# Substitutions in a nanobody modelled against an Acinetobacter alpha/beta hydrolase

The target is an alpha/beta hydrolase, or possibly one domain of it, from an unclassified Acinetobacter.

Target sequence: MPWIQKNAPAKVDSKKTVLLGSSLGGLSSAYLALENPNQISHVVPLSGSFWWQNAPTDLPNGMSKIIRDKTSQPKQHWFITANSYESSRNNNELSILETSPIVAADLKSKGHDVHYQSYIGGHSYAVWQVALQDALKHFFVHK

Starting nanobody, numbered sequentially along the chain: QVQLQESGGGLVQPGGSLRLSCAASGTGASFDYAGWYRQAPGKERELVASISSGGGTVYAESVEGRFTISRDNVKNTLYLQMNSLKPEDTAMYYCRDYRTRSWGQGTQVTVSS

Co-folded model of the target and the binder:
């Protein structure tokens, strides 16, 4: 028999591997997490550079294309942040403050567990330290 | 070219409700990626809610559980249902079409006893 199968069920849960980064590192962390869903369970894009253009004209940014094109992925846990003074943009681009909640909404529509939070501040390490502490508390302390 | 017009603002007492609408017109009008923003006097414009083409939604922490973003793609209209209104919700409210980068003109919401 399969006594071992009955008494030791396979636990193929998402591993508790956190991938995080700020700015371009936040964009890269999101990309790598979506490309490696069985290895990366928790993702923290801090002020991610999601405005980076590689989108078809029917989408707001390139990350929306990547998320749309992913099907049947394991659920991942996301803590996505943007800061209040990151509202600047080029003539034809959305800002970090605009694109981050769009990416969060796209991920939610794909069944991910997503928390979006904005902070008062600029594109700076000081704000990202606070946001990272909040992300880790959110994922691992009060659940 | 897309034009957006908000409506449904007004004066309401604390605890009351309002429903904002944003009508889109012009070539290419759609709310596949859209949001509501607000701006109180002396403050930066801030996100209230956003919605993606797949129907996922994101809310500012201050409004979550009280506000609901939705859309009607047949009428080309974006909505914000605002319940349990507080004085802190007093602001000019703007709709945003992320695909065309268009802003609406704004509608005033005032919550005061």
């Amino acid at each position: 028999m399969p006594w071992i199968q009955k008494n030791a069920p396979a636990k193929v849960d998402s591993k508790k591997t956190v991938l995080l980064g700020s700015s371009l590192g936040g964009l890269s962390s999101a990309y790598l997490a979506l490309e490696n869903p069985n290895q990366i369970s928790h993702v923290v894009p801090l002020s991610g550079s999601f405005w980076w253009q590689n989108a078809p004209t029917d989408l707001p940014n390139g990350m929306s294309k990547i998320i749309r094109d992913k099907t049947s992925q394991p659920k991942q846990h996301w803590f996505i942040t943007a800061n209040s003074y990151e509202s600047s943009r080029n003539n034809n681009e959305l800002s970090i403050l605009e694109t981050s909640p769009i990416v969060a909404a796209d991920l939610k529509s794909k069944g991910h567990d997503v928390h979006y939070q904005s902070y008062i501040g600029g594109h700076s390490y000081a704000v990202w330290q606070v946001a990272l502490q909040d992300a880790l508390k959110h994922f691992f302390v009060h659940k | 070219q897309v034009q957006l017009q908000e409506s449904g603002g007004g004066l309401v007492q604390p605890g009351g409700s309002l429903r904002l609408s944003c009508a889109a017109s012009g070539t290419g009008a759609s709310f596949d990626y859209a949001g509501w923003y607000r701006q109180a006097p002396g403050k930066e414009r801030e996100l209230v809610a956003s919605i993606s083409s797949g129907g996922g939604t994101v809310y500012a922490e201050s409004v979550e559980g009280r506000f609901t973003i939705s859309r009607d793609n047949v009428k080309n209209t974006l909505y914000l249902q605002m319940n349990s209104l507080k004085p802190e919700d007093t602001a000019m409210y703007y709709c945003r079409d992320y695909r065309t980068r268009s802003w609406g003109q704004g509608t005033q919401v005032t919550v005061s006893s």

The structures and binding effects described here may be plausible, but all are computed and none is measured.

## G56R

Replacing G56 in the binder's CDR2 with arginine is strongly disfavored by the calculation. The glycine only grazes A105, K108 and S109 on a target helix, and the variant yields no reliable pose. A long, positive side chain may crowd the helix or be repelled by the target's K108. The starting nanobody remains the working design.

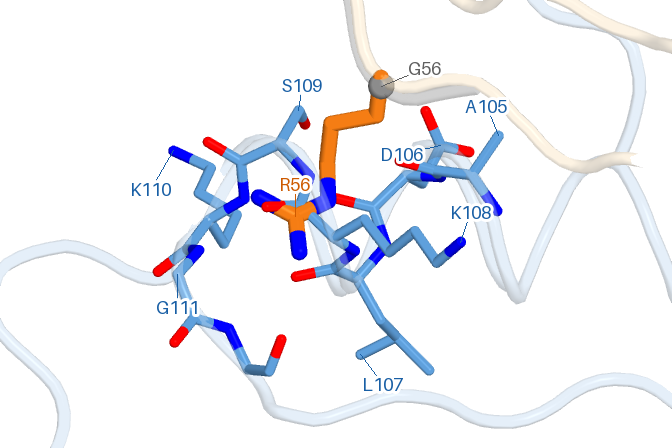
G56R laid onto the earlier design's pose near target A105, K108 and S109, with the old side chain gray, the new one orange and target residues blue. Dashes in these pictures mark polar contacts in a single prediction; the text follows the consensus of the predictions, so the two can differ.

## Y33F/G54N/V58I

The calculation strongly disfavors Y33F/G54N/V58I, which alters CDR1 and CDR2. The binder's Y33 packs against target L59, P60 and I102 and hydrogen-bonds to D106. Phenylalanine keeps that packing and reaches target S64, but it has no hydroxyl to offer the aspartate.

The binder's V58 rests on target P101, A104, A105 and Y116, and the larger isoleucine loses P101. N54 adds only a glancing contact with target K110. The lost hydrogen bond and the reduced packing are both plausible costs, which this variant cannot separate.

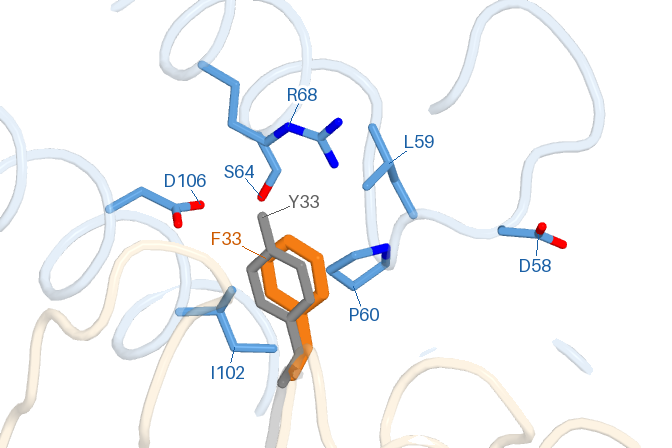
Y33F with target L59, P60, S64, I102 and D106.

## Y33F/S52E/G54L

Combining Y33F with the CDR2 substitutions S52E and G54L is also heavily disfavored, and the complex cannot be modelled with confidence. In the working design, the binder's S52 lies against target A105 and D106. Glutamate would bring bulk and negative charge beside that aspartate, just as F33 removes its hydrogen-bond partner. Leucine at 54 may add a further cost.

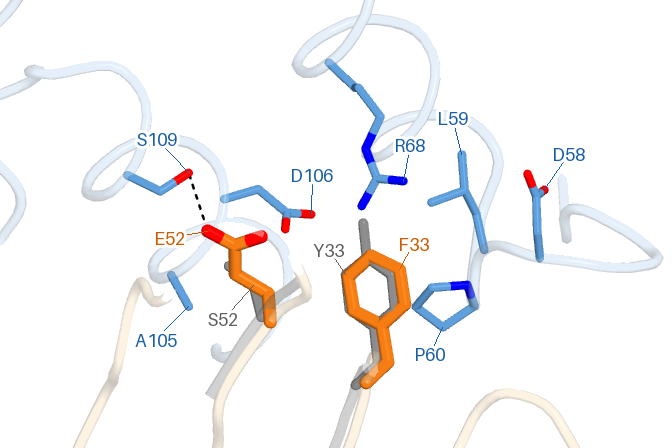
Y33F and S52E with target L59, P60, A105 and D106.

## G54R

G54R on its own is disfavored by a wide margin. The binder's G54 makes only slight contact with target S109, yet arginine here leaves no dependable pose. Its positive charge may sit badly near target K110, or the CDR2 turn may accommodate it poorly. A residue that contributes little contact is not necessarily free to change.

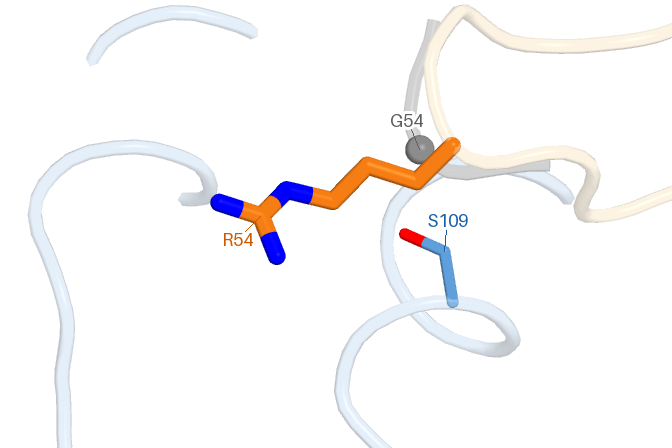
G54R beside target S109.

## G56Y/R96F/Y98F

The calculation weighs heavily against G56Y/R96F/Y98F, which changes CDR2 and CDR3. No trustworthy pose emerges, so only the original contacts offer clues. The binder's R96 forms a salt bridge with target E98, which phenylalanine cannot replace. The binder's Y98 packs on target L94 and I102, a role that phenylalanine could in principle fill. Tyrosine at 56 puts a large ring where glycine lies close to the helix, but no substitution can be blamed individually.

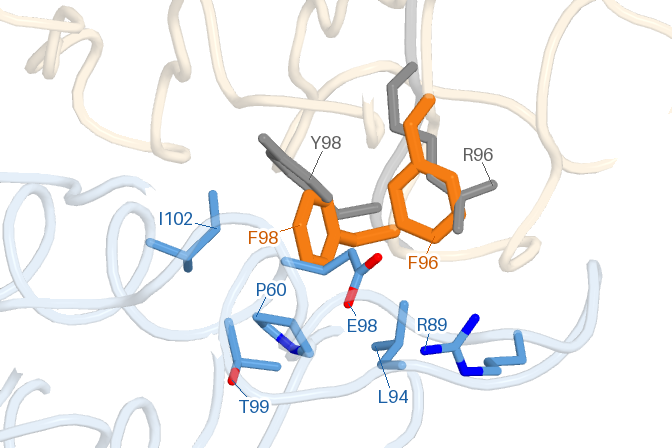
Y98F and R96F with target L94, E98 and I102.

## S52Y/G54L/R96Q

S52Y/G54L/R96Q is strongly disfavored, again without a credible model of the complex. Tyrosine probably needs more room than the binder's S52 has against target A105 and D106. Glutamine at 96 remains polar but lacks the charge to pair with target E98. Either change, or the leucine in the CDR2 turn, could contribute.

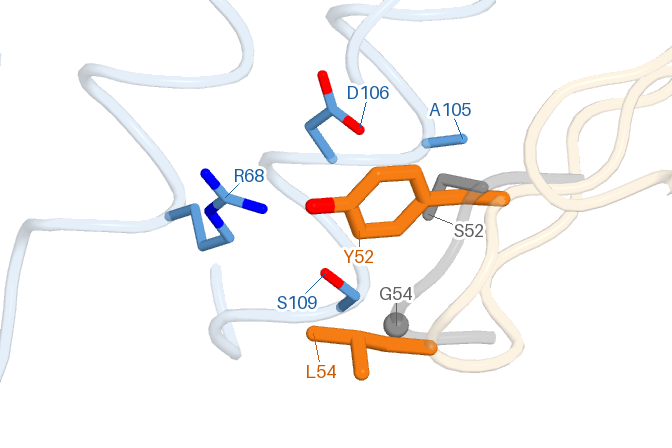
S52Y and G54L with target A105, D106 and S109.

## G54Y

Tyrosine in place of the binder's G54 is sharply disfavored by the calculation. Where the glycine brushes target S109, the variant gives no secure placement. Tyrosine is uncharged, so charge repulsion cannot be the whole explanation for this position. A bulky ring may be hard to fit, or the turn may prefer the backbone freedom of glycine.

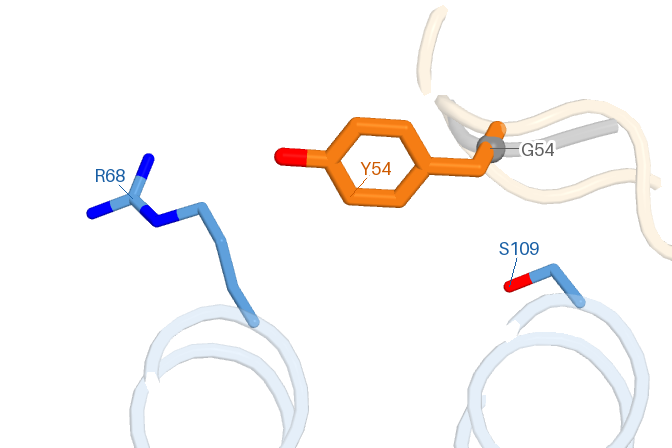
G54Y near target R68 and S109.

## S52I

The single substitution S52I is strongly disfavored. The binder's serine fits against target A105 and D106, whereas isoleucine produces no convincing pose. A side chain that branches next to the backbone may hold CDR2 away from the helix. The loss of the serine hydroxyl is another possible cause. The working design is still the starting sequence.

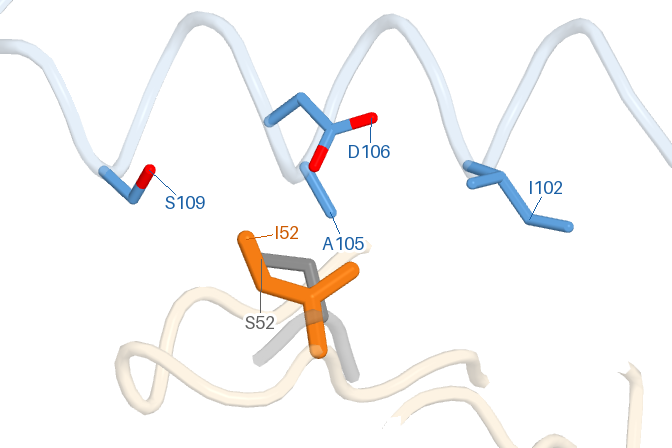
S52I with target I102, A105, D106 and S109.

## S52A

S52A is favored by the calculation and becomes the working design. Alanine packs on the same target residues as serine, A105 and D106, so the hydroxyl appears dispensable. Nearby, the backbone of the binder's G56 gains a hydrogen bond to target S109.

A reasonable inference is that the smaller side chain lets CDR2 settle more closely on the helix. This also points to size as the difficulty with isoleucine. The benefit of a substitution can appear at a neighboring residue while its own contacts stay the same.

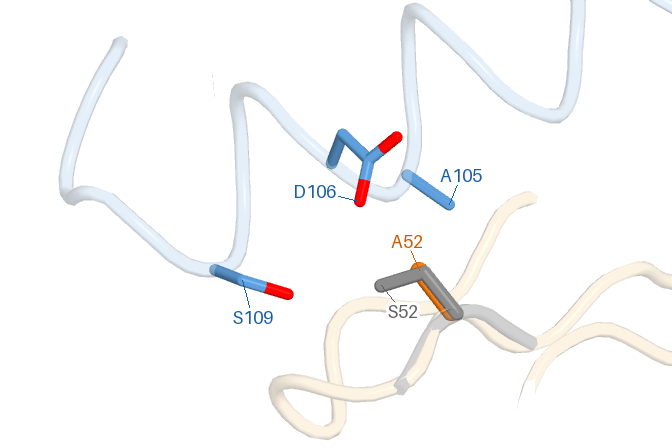
S52A with target A105, D106 and S109.

## A52L

Enlarging the new alanine to leucine, A52L, is strongly disfavored. The binder's A52 sits against target A105 and D106, but with leucine the pose becomes unreliable. Leucine branches farther from the backbone than isoleucine and fares poorly too, which suggests a limit on volume regardless of branching. The working design keeps A52.

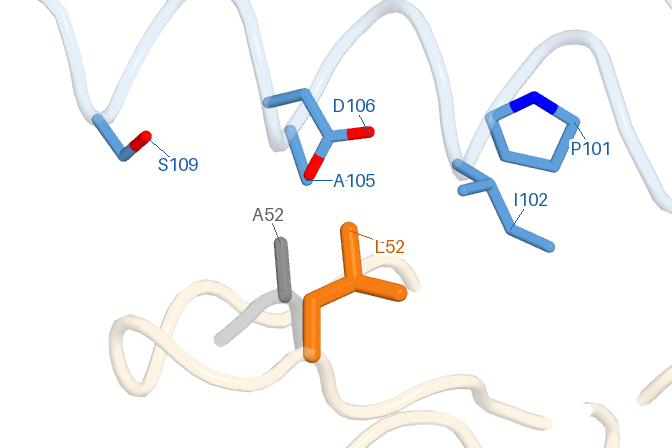
A52L with target P101, I102, A105, D106 and S109.

## Y33L/G54P/R96T

The calculation disfavors Y33L/G54P/R96T, which touches all three CDRs. Leucine at 33 retains only target P60, giving up the tyrosine's packing on L59, I102 and D106 and its hydrogen bond to D106. Threonine at 96 loses the salt bridge to target E98 and finds no lasting partner. Proline at 54 still skims target S109, but the backbone hydrogen bond from the binder's G56 to that serine disappears.

Other contacts form: binder S50 meets target P101, binder Y98 reaches target P60, and binder R99 exchanges packing on target D58 for a salt bridge with it. These gains apparently do not offset the losses.

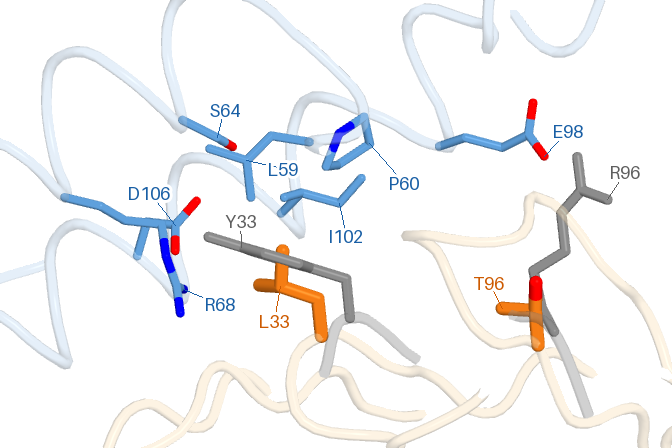
Y33L and R96T with target L59, P60, E98, I102 and D106.

## S30G/D32N/G54A

S30G/D32N/G54A is disfavored as well. In the binder's CDR1, position 30 has no persistent target contact as either serine or glycine. N32 lightly touches target D58, which D32 does not, and alanine at 54 grazes target S109 as glycine does. These small differences do not explain the result. The working design still carries S52A alone.

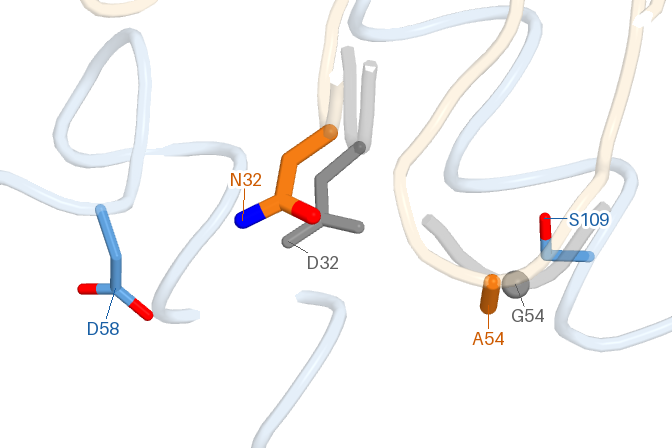
G54A and D32N with target D58 and S109.

## S30G/F31L/A34G

The CDR1 variant S30G/F31L/A34G is favored by the calculation, and all three substitutions join S52A in the working design. None of these binder positions holds a stable contact with the target before or after, so the contacts offer no explanation.

The substitutions flank the binder's Y33, and smaller residues might ease the loop into a shape that presents this tyrosine well. That is conjecture, and the credit belongs to the set, since none is tested alone.

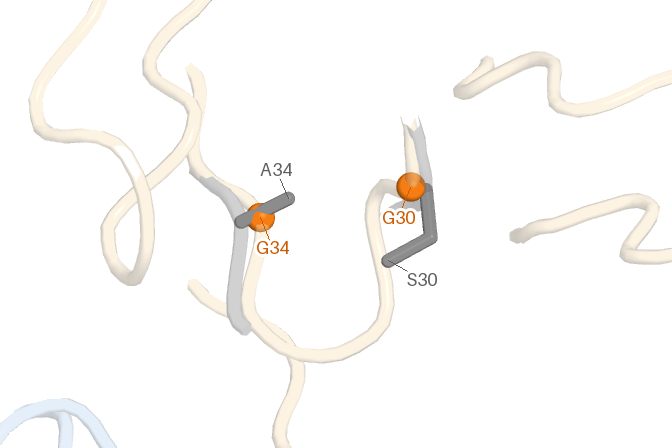
A34G and S30G, with no target residue close enough to be drawn.

## G54E

With G54E, the calculation is essentially indifferent. The binder's glycine only brushes target S109, while glutamate forms a salt bridge with target K110. This position can therefore hold a sizable side chain, and the contrast with arginine suggests that charge matters. The salt bridge may simply repay the cost of losing glycine or of drawing charged groups out of water. The working design retains G54.

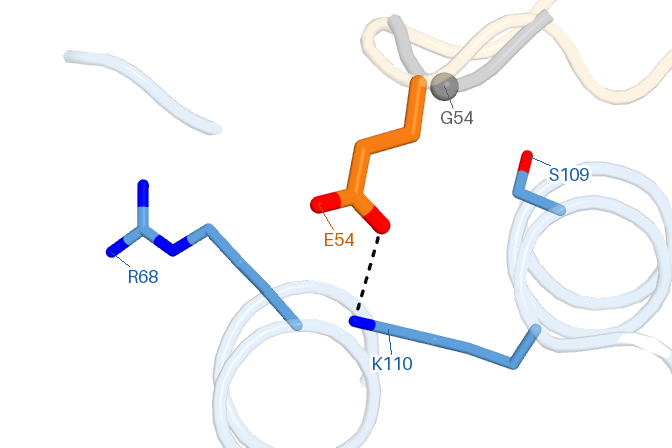
G54E with target R68, S109 and K110.

## G54M/G56T/T57V

The CDR2 variant G54M/G56T/T57V is heavily disfavored and has no dependable pose. In the working design, binder G56 and T57 make backbone hydrogen bonds to target S109 and K108, respectively. Such bonds depend on loop shape, which a branched threonine in place of glycine could disturb. Valine resembles threonine in shape but lacks its hydroxyl, and methionine brings bulk to position 54 with no charge for target K110. The individual effects remain unresolved.

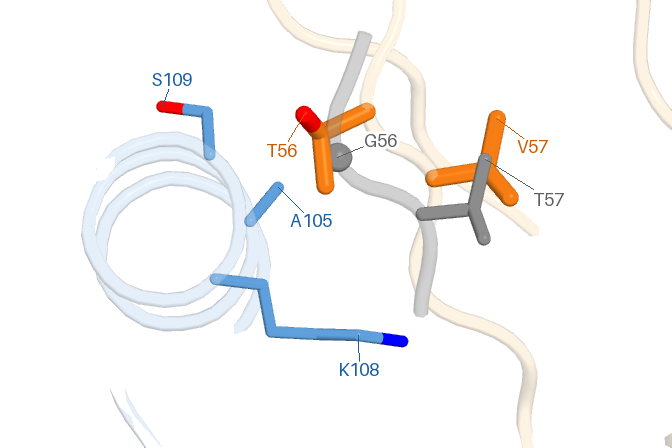
G56T and T57V with target A105, K108 and S109.

## The resulting design and what the predictions favor

The best design overall carries S30G/F31L/A34G/S52A. The calculation favors it strongly over the starting nanobody, and its interface is predicted with confidence.

Final sequence: QVQLQESGGGLVQPGGSLRLSCAASGTGAGLDYGGWYRQAPGKERELVASIASGGGTVYAESVEGRFTISRDNVKNTLYLQMNSLKPEDTAMYYCRDYRTRSWGQGTQVTVSS

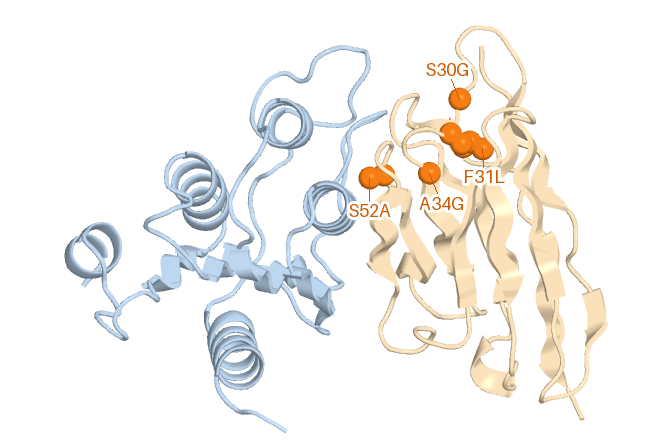
The whole final complex, with the target pale blue, the binder pale orange and the side chains that differ from the start as orange spheres.

The predictions favor a binder that lies closely along the target helix running from E98 to S109. Binder position 52 suits a very small side chain, with alanine preferred against target A105 and D106. Glycine at 56 and threonine at 57 supply backbone hydrogen bonds to the end of that helix. The binder's V58 gives compact nonpolar packing on target P101, A104, A105 and Y116, and its framework residue L47 also covers P101.

Tyrosine suits binder position 33, where the ring packs on target L59, P60 and I102 and the hydroxyl can pair with D106. In CDR3, R96 provides a positive charge for target E98, and Y98 an aromatic surface for target L94 and I102. Binder R99 rests on target D58, while binder R101 packs on target N92 and L94 and hydrogen-bonds to the N92 backbone. Support for these side chains comes from modelled contacts and, for some, from combined substitutions. The smaller CDR1 residues G30, L31 and G34 are favored as a group.

The predictions argue most directly against isoleucine or leucine at 52, arginine at 56, and arginine or tyrosine at 54, where glutamate is tolerated without gain. Every variant that removes the Y33 hydroxyl or the R96 charge is also disfavored, although always in company with other changes.